The surface this minibinder covers on YbeY, an endoribonuclease from Bacillota, runs along the edge of a β-sheet and over a largely hydrophobic patch bordered by helices and acidic side chains. The 66-residue binder pairs its third strand with that edge and lays its first helix across the patch.

Target sequence: MPLITAVVPEDLDVRMEWFELLQQVGEEMLDQEGMTGAEVSLLLTNDTHIHELNKKWRGIDAPTDVLSFALREGERILLPAEGQPELLGDVVISVPRAQIQAEKYDHSVERELAFLLTHGILHLLGYDHQTRSDAETMEIRQEAVLSDLGLGRRGRGV

Starting binder: PVRVYFKLPENGFPVFRLDFPDGIVLRIYVNTPVSDDVVERYAKRFARFFGVPDEEIEFLPKNLPQ

Co-folded model of the target and the binder:
């Protein structure tokens, strides 16, 4: 079970189909990166709450579409206790911003949410340009997962 | 204190609920049945986003009626 998903606030309009889809996206992204069985905490929220988290925890008073909080960033993390999956960290997504971006780029909301989730997961795994400072590497790895799940840039096939 | 409730499934997804003293409510969706250890772990993790330490979390009845 790769994702535990929280939703805030109470009135955030999310579709139940998204939870199953994002589970598949997270699982495939982790499998591709050799992290089968790891877990990610996902928070779906609005612009107000993600802005507050960005300010509170990152010191950045600016809106954003996605935040990542790697468990390894705050301290050296030993393997979890016996019988527990390895928790990599947290990904936070603004649903309203994802909806606006999906419309702007002529993509489904599902593709936009999946894109932000895969991006967040790669950051949790340390893809911050250490071995190859190249956004193309991340983009290729993300698009492989999205295309495999039918969320590629070829929306015309549906 | 943050109060943790186990809710009945919503459309096939088990749901936990975290009620914060200031009125914030989180709904936590899981894809499969989860153990009490998973509930505790994720309740603590999400509460920390809102500045609540582990010792200020109260777990209410956790068993689902079946």
């Amino acid at each position: 079970m790769p994702l535990i998903t929280a939703v805030v606030p109470e009135d955030l309009d999310v579709r139940m189909e998204w939870f199953e889809l994002l589970q598949q996206v997270g699982e495939e992204m982790l499998d591709q990166e050799g992290m089968t069985g790891a877990e990610v905490s996902l928070l779906l929220t609005n612009d107000t709450h993600i802005h507050e988290l960005n300010k509170k925890w990152r010191g950045i008073d600016a809106p954003t579409d996605v935040l990542s909080f790697a468990l390894r960033e705050g301290e050296r993390i030993l393997l979890p206790a016996e019988g527990q999956p390895e928790l990599l960290g947290d990904v936070v997504i603004s649903v309203p911003r994802a909806q606006i971006q999906a419309e702007k780029y002529d993509h489904s909301v599902e593709r936009e949410l999946a894109f932000l989730l895969t991006h967040g997961i790669l950051h949790l795994l340390g893809y911050d340009h250490q071995t190859r400072s190249d956004a193309e590497t991340m983009e290729i790895r993300q698009e492989a997962v999205l295309s495999d799940l039918g969320l590629g840039r070829r929306g015309r096939g549906v | 204190p943050v109060r943790v409730y186990f809710k009945l499934p919503e459309n096939g997804f088990p749901v936990f609920r975290l009620d914060f003293p200031d009125g914030i409510v989180l709904r936590i969706y899981v894809n499969t049945p989860v153990s009490d250890d998973v509930v505790e772990r994720y309740a603590k993790r999400f509460a920390r986003f809102f500045g609540v330490p582990d010792e200020e979390i109260e777990f209410l009845p956790k068993n689902l009626p079946q």

All structures and binding effects here are model predictions, so experiments might tell a different story. Each mutant is made from the running best, initially the starting design, and compared with it.

I28Q/V34E/R41K leaves predicted binding about the same and is not kept. Binder Ile28 rests on target Ala6, which glutamine only grazes, while position 34 makes no lasting contact either way. Lysine at 41 preserves the salt bridge to target Glu39.

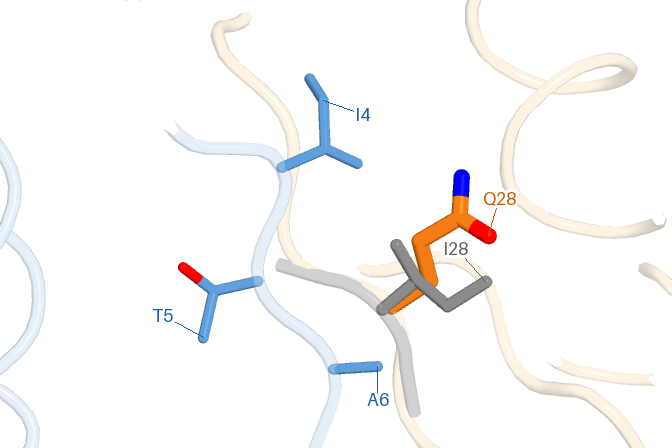
I28Q beside target Ile4, Thr5 and Ala6, with the old side chain gray, the new one orange and target residues blue. The close-ups each come from a single predicted structure, whose polar contacts are dashed; only those that persist from model to model count as bonds in the text.

L26V also makes little difference to predicted binding, so leucine stays. Both hydrophobic side chains reach from the pairing strand to target Val8.

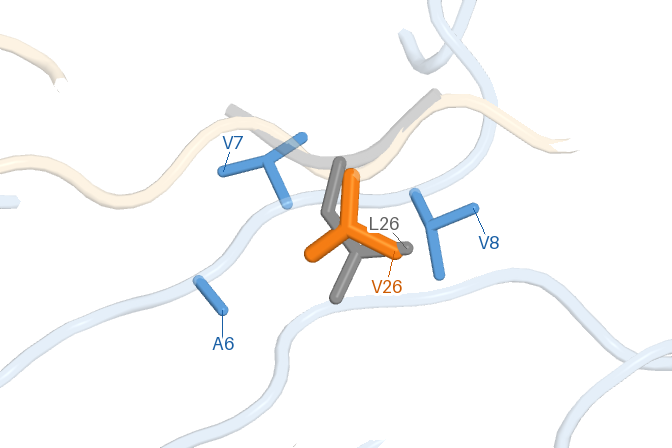
L26V beside target Ala6, Val7 and Val8.

R27M/F46Q/R48L is predicted to impair binding and is dropped. The mutant cannot be placed reliably, so its contacts are unknown. Replacing binder Phe46, which covers target Ala6, Ser41, Leu42 and Leu43, with polar glutamine is a plausible cause, but the substitutions cannot be separated.

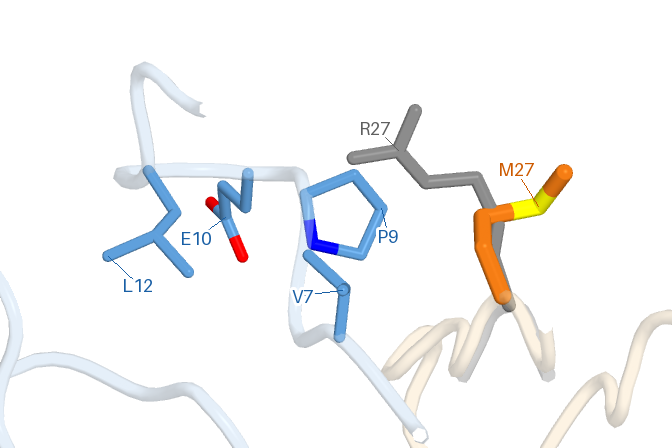
R27M near target Val7, Pro9 and Glu10.

With F13T/R27Q/Y42S, predicted binding is essentially unchanged, as is the running best. Binder Thr13 retains target Met16 but loses Phe19 and Glu20, and binder Ser42 gives up most of tyrosine's contacts. Binder Gln27 keeps the backbone hydrogen bond to target Val7. The contacts do not explain why the losses cost so little.

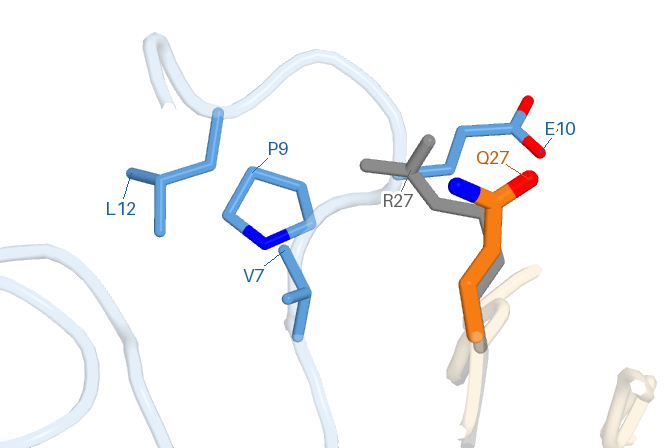
R27Q near target Val7, Pro9 and Glu10.

R27K is predicted to improve binding and becomes the running best. Lysine keeps the backbone pairing with target Val7 and lies against target Glu10, whose backbone arginine had hydrogen-bonded. Binder Val25 gains a backbone bond to that glutamate, and binder Ile24 meets target His49, suggesting that the strand settles more favorably.

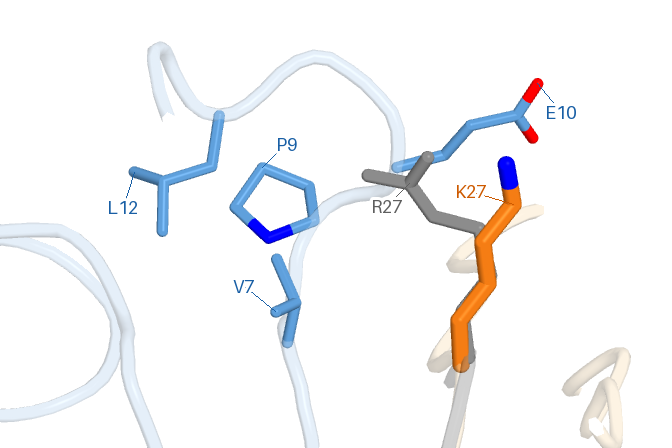
R27K near target Val7, Pro9 and Glu10.

L26R makes predicted binding far weaker and is discarded. Leucine sits against target Ala6 and Val8, whereas arginine finds no stable partner and the binder shifts. Since valine was tolerated here, the likely problem is a long, charged side chain on a nonpolar surface.

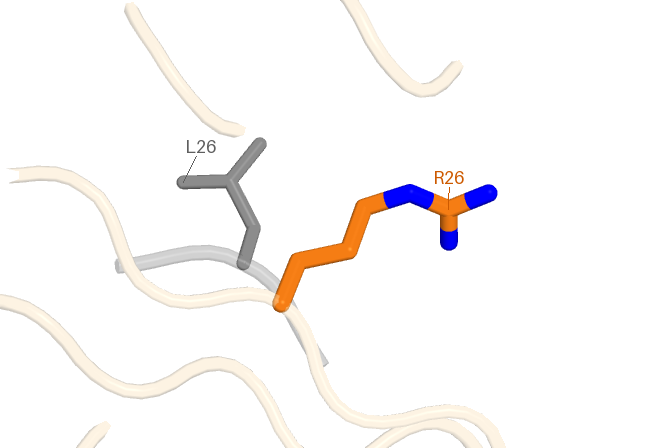
L26R, with the old binder overlaid on the new pose and no target residue near enough to draw.

R17G/R45L/R48K is a poorer predicted binder and is set aside. It removes the salt bridges from binder Arg17 to target Glu10 and from binder Arg45 to target Asp90, while position 48 had little contact to lose. Lost charge pairing probably matters, though glycine may also loosen the binder's second strand.

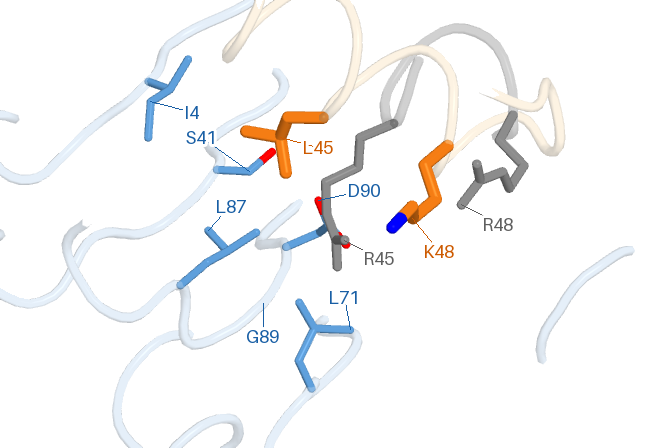
R45L and R48K with target residues including Leu71, Leu87 and Asp90.

For L26Y/Y29E/V30Y, predicted binding is far weaker, and the running best stands. No reliable arrangement of the complex emerges. Glutamate may suit target Val7, Met16 and Phe19 poorly compared with the ring of binder Tyr29, or the new tyrosines may crowd the sheet edge.

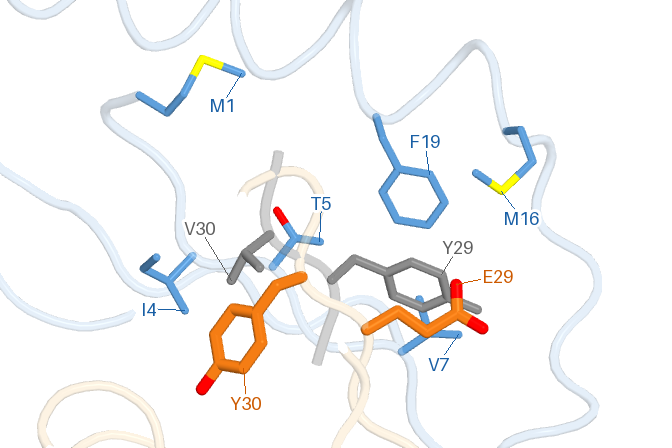
Y29E and V30Y with target residues including Ile4, Val7, Met16 and Phe19.

F13L/K27R/F50H is predicted to impair binding greatly and is not kept. Binder Phe50 touches target Val8, Leu43, His49 and Leu53; histidine keeps only His49, adding a hydrogen bond to it. That lost hydrophobic cover may hurt, but the mutant also reverses the favorable R27K and moves position 13 from target Phe19 to Met16.

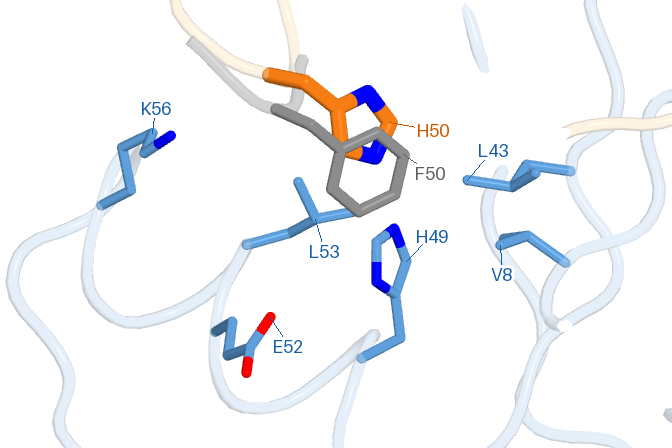
F50H with target residues including Val8, Leu43, His49 and Leu53.

Y29F/Y42H/F49L gives stronger predicted binding, and all three substitutions carry forward. Binder Phe29 keeps tyrosine's contacts, so the hydroxyl looks dispensable. Binder His42 retains the hydrogen bond to target Glu39 and adds one to Ser41, while binder Leu49 leaves target Leu53 but stays against Phe69 and Asp90. The added bond may help, though no substitution is tested alone.

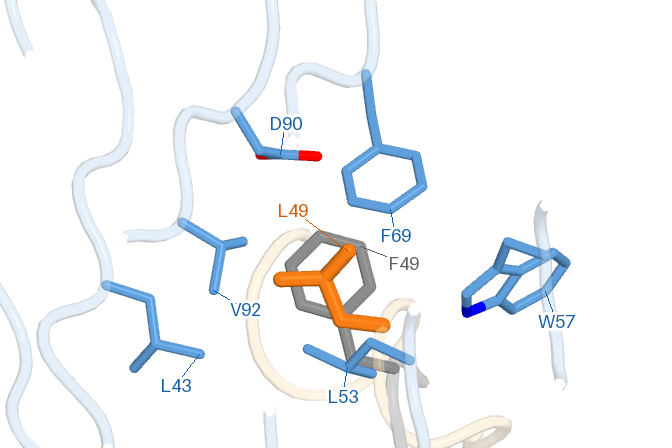
F49L with target residues including Leu53, Trp57, Phe69 and Asp90.

F46M weakens predicted binding, so phenylalanine stays. Methionine still reaches target Ala6 and Leu43 but loses Ile4, Ser41 and Leu42. A flexible chain apparently covers this face of the sheet less well than a broad, flat ring.

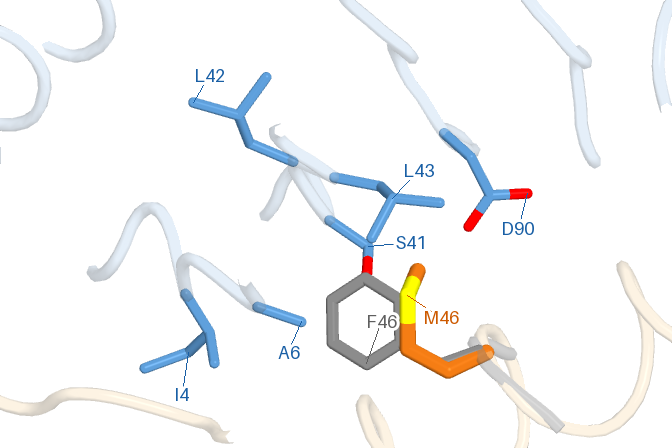
F46M with target residues including Ala6, Ser41, Leu42 and Leu43.

F13Y/R17I/F46I is a far poorer predicted binder and is dropped. Binder Ile46 merely brushes target Ser41, and position 17 loses its salt bridge to target Glu10. Together these losses seem to outweigh a new hydrogen bond from binder Tyr13 to target Glu20.

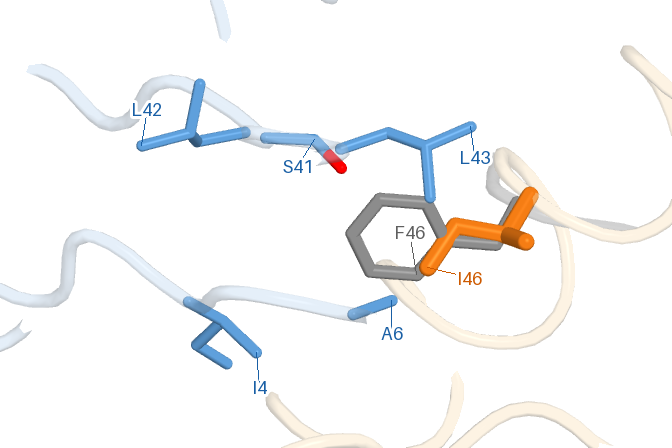
F46I with target Ile4, Ala6, Ser41, Leu42 and Leu43.

With L26I/I28V/N31P, predicted binding is stronger, making this the running best. Binder Val28 settles onto target Ala6, and binder Pro31 onto target Met1 and Ile4, where their predecessors made only glancing contact. Binder Ile26 keeps target Val8 but loses Ala6 and Leu43. A closer fit along the sheet edge, perhaps stiffened by proline, could explain the joint gain.

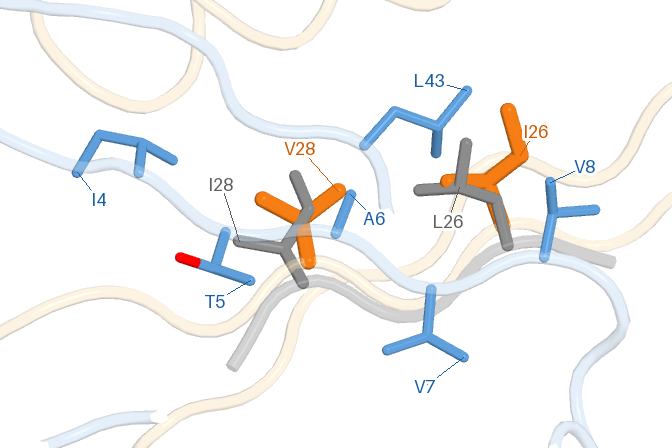
L26I and I28V beside target Ile4 through Val8 and Leu43.

V30T/R41K/L49K is predicted to impair binding and is set aside. Binder Lys49 adds a salt bridge to target Asp90, and binder Lys41 keeps the one to target Glu39. Target Ile4 gains contact with binder Thr30 but loses binder Pro31 and Val38. The cause is unclear, though burying a charge beside target Phe69 may cost more than the bridge returns.

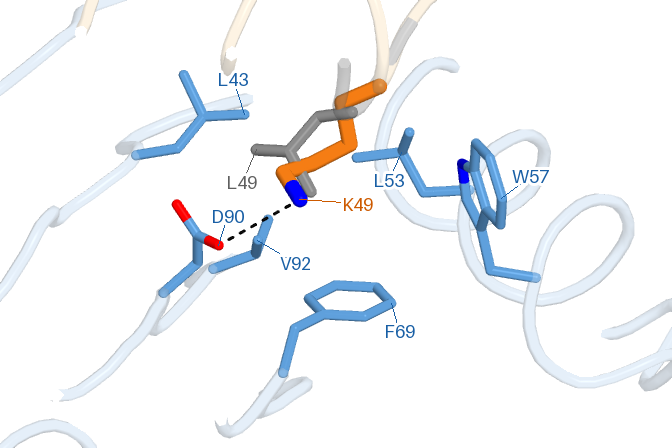
L49K with target residues including Trp57, Phe69 and Asp90.

N11E/I24R/R48A has about the same predicted binding and is not adopted. Binder Arg24 stays against target His49 and adds a salt bridge to Glu52, while binder Glu11 draws away from target Met16. Position 48 only skims target Trp57 either way. These sites may be tolerant, or their effects may cancel.

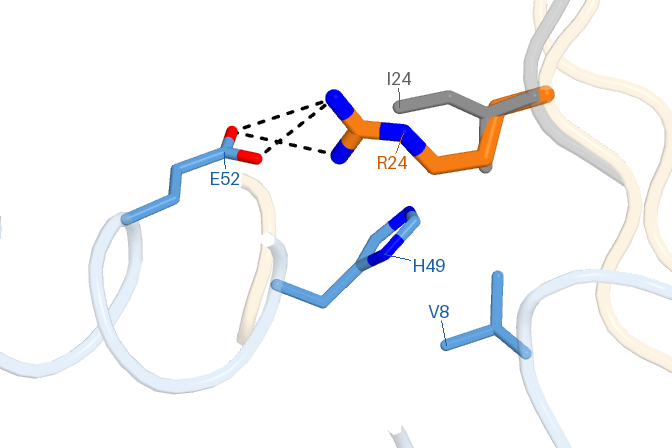
I24R beside target Val8, His49 and Glu52.

Predicted binding is weaker for N11F/V25F/R45M, which is discarded. Binder Phe11 adds contact with target Phe19, and position 25 remains against target Glu10. However, binder Met45 cannot form arginine's salt bridge to target Asp90, and binder Arg17 loses its bridge too. Extra hydrophobic contact seems not to make up for those charge pairs.

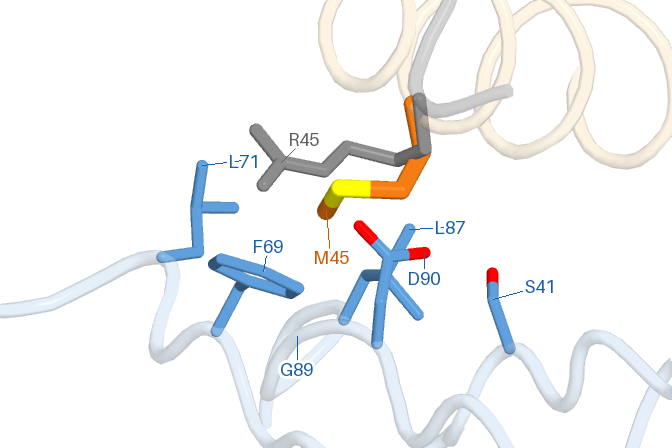
R45M with target residues including Leu71, Leu87, Gly89 and Asp90.

V38S/F46M/L49R is a far poorer predicted binder and is not kept. Binder Ser38 loses target Ile4, binder Met46 hardly reaches the sheet, and binder His42 loses its hydrogen bonds, although binder Arg49 gains a salt bridge to target Asp90. F46M was unfavorable alone, and the other substitutions may deepen the loss.

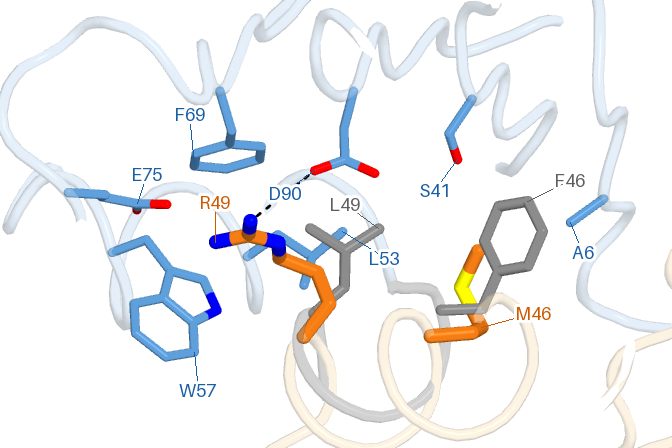
L49R and F46M with target residues including Ala6, Ser41, Trp57, Phe69 and Asp90.

The best design overall combines R27K, Y29F/Y42H/F49L and L26I/I28V/N31P. Its predicted binding is far stronger than the starting design's, and its interface is modelled with confidence.

Final binder: PVRVYFKLPENGFPVFRLDFPDGIVIKVFVPTPVSDDVVERHAKRFARLFGVPDEEIEFLPKNLPQ

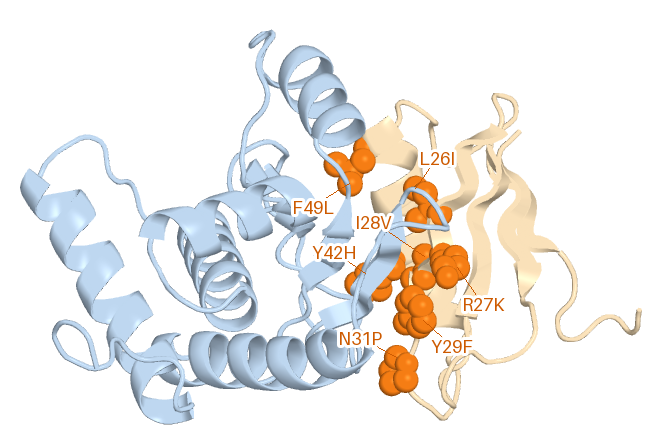
The final complex, with the target pale blue, the binder pale orange and side chains that differ from the start as orange spheres.

Against YbeY, the predictions favor a strand whose backbone pairs with target Val7 and Thr5 through binder positions 27 and 29. Lysine is preferred to arginine at 27, and an aromatic ring at 29 covers target Met16 and Phe19. Position 26 suits an aliphatic side chain against target Val8, with binder Val28 and Pro31 extending the nonpolar contact.

On the helix, they favor phenylalanine at 46 over the target's sheet, hydrophobic residues at 38, 49 and 50, and a hydrogen-bonding histidine at 42. Positive side chains at 17, 41 and 45 meet target Glu10, Glu39 and Asp90, respectively. The changes to avoid are arginine at 26 and loss of the ring at 46, each unfavorable alone. Combined mutants argue less directly against charges at 29 or 49, histidine at 50, and removing the salt bridges at 17 and 45.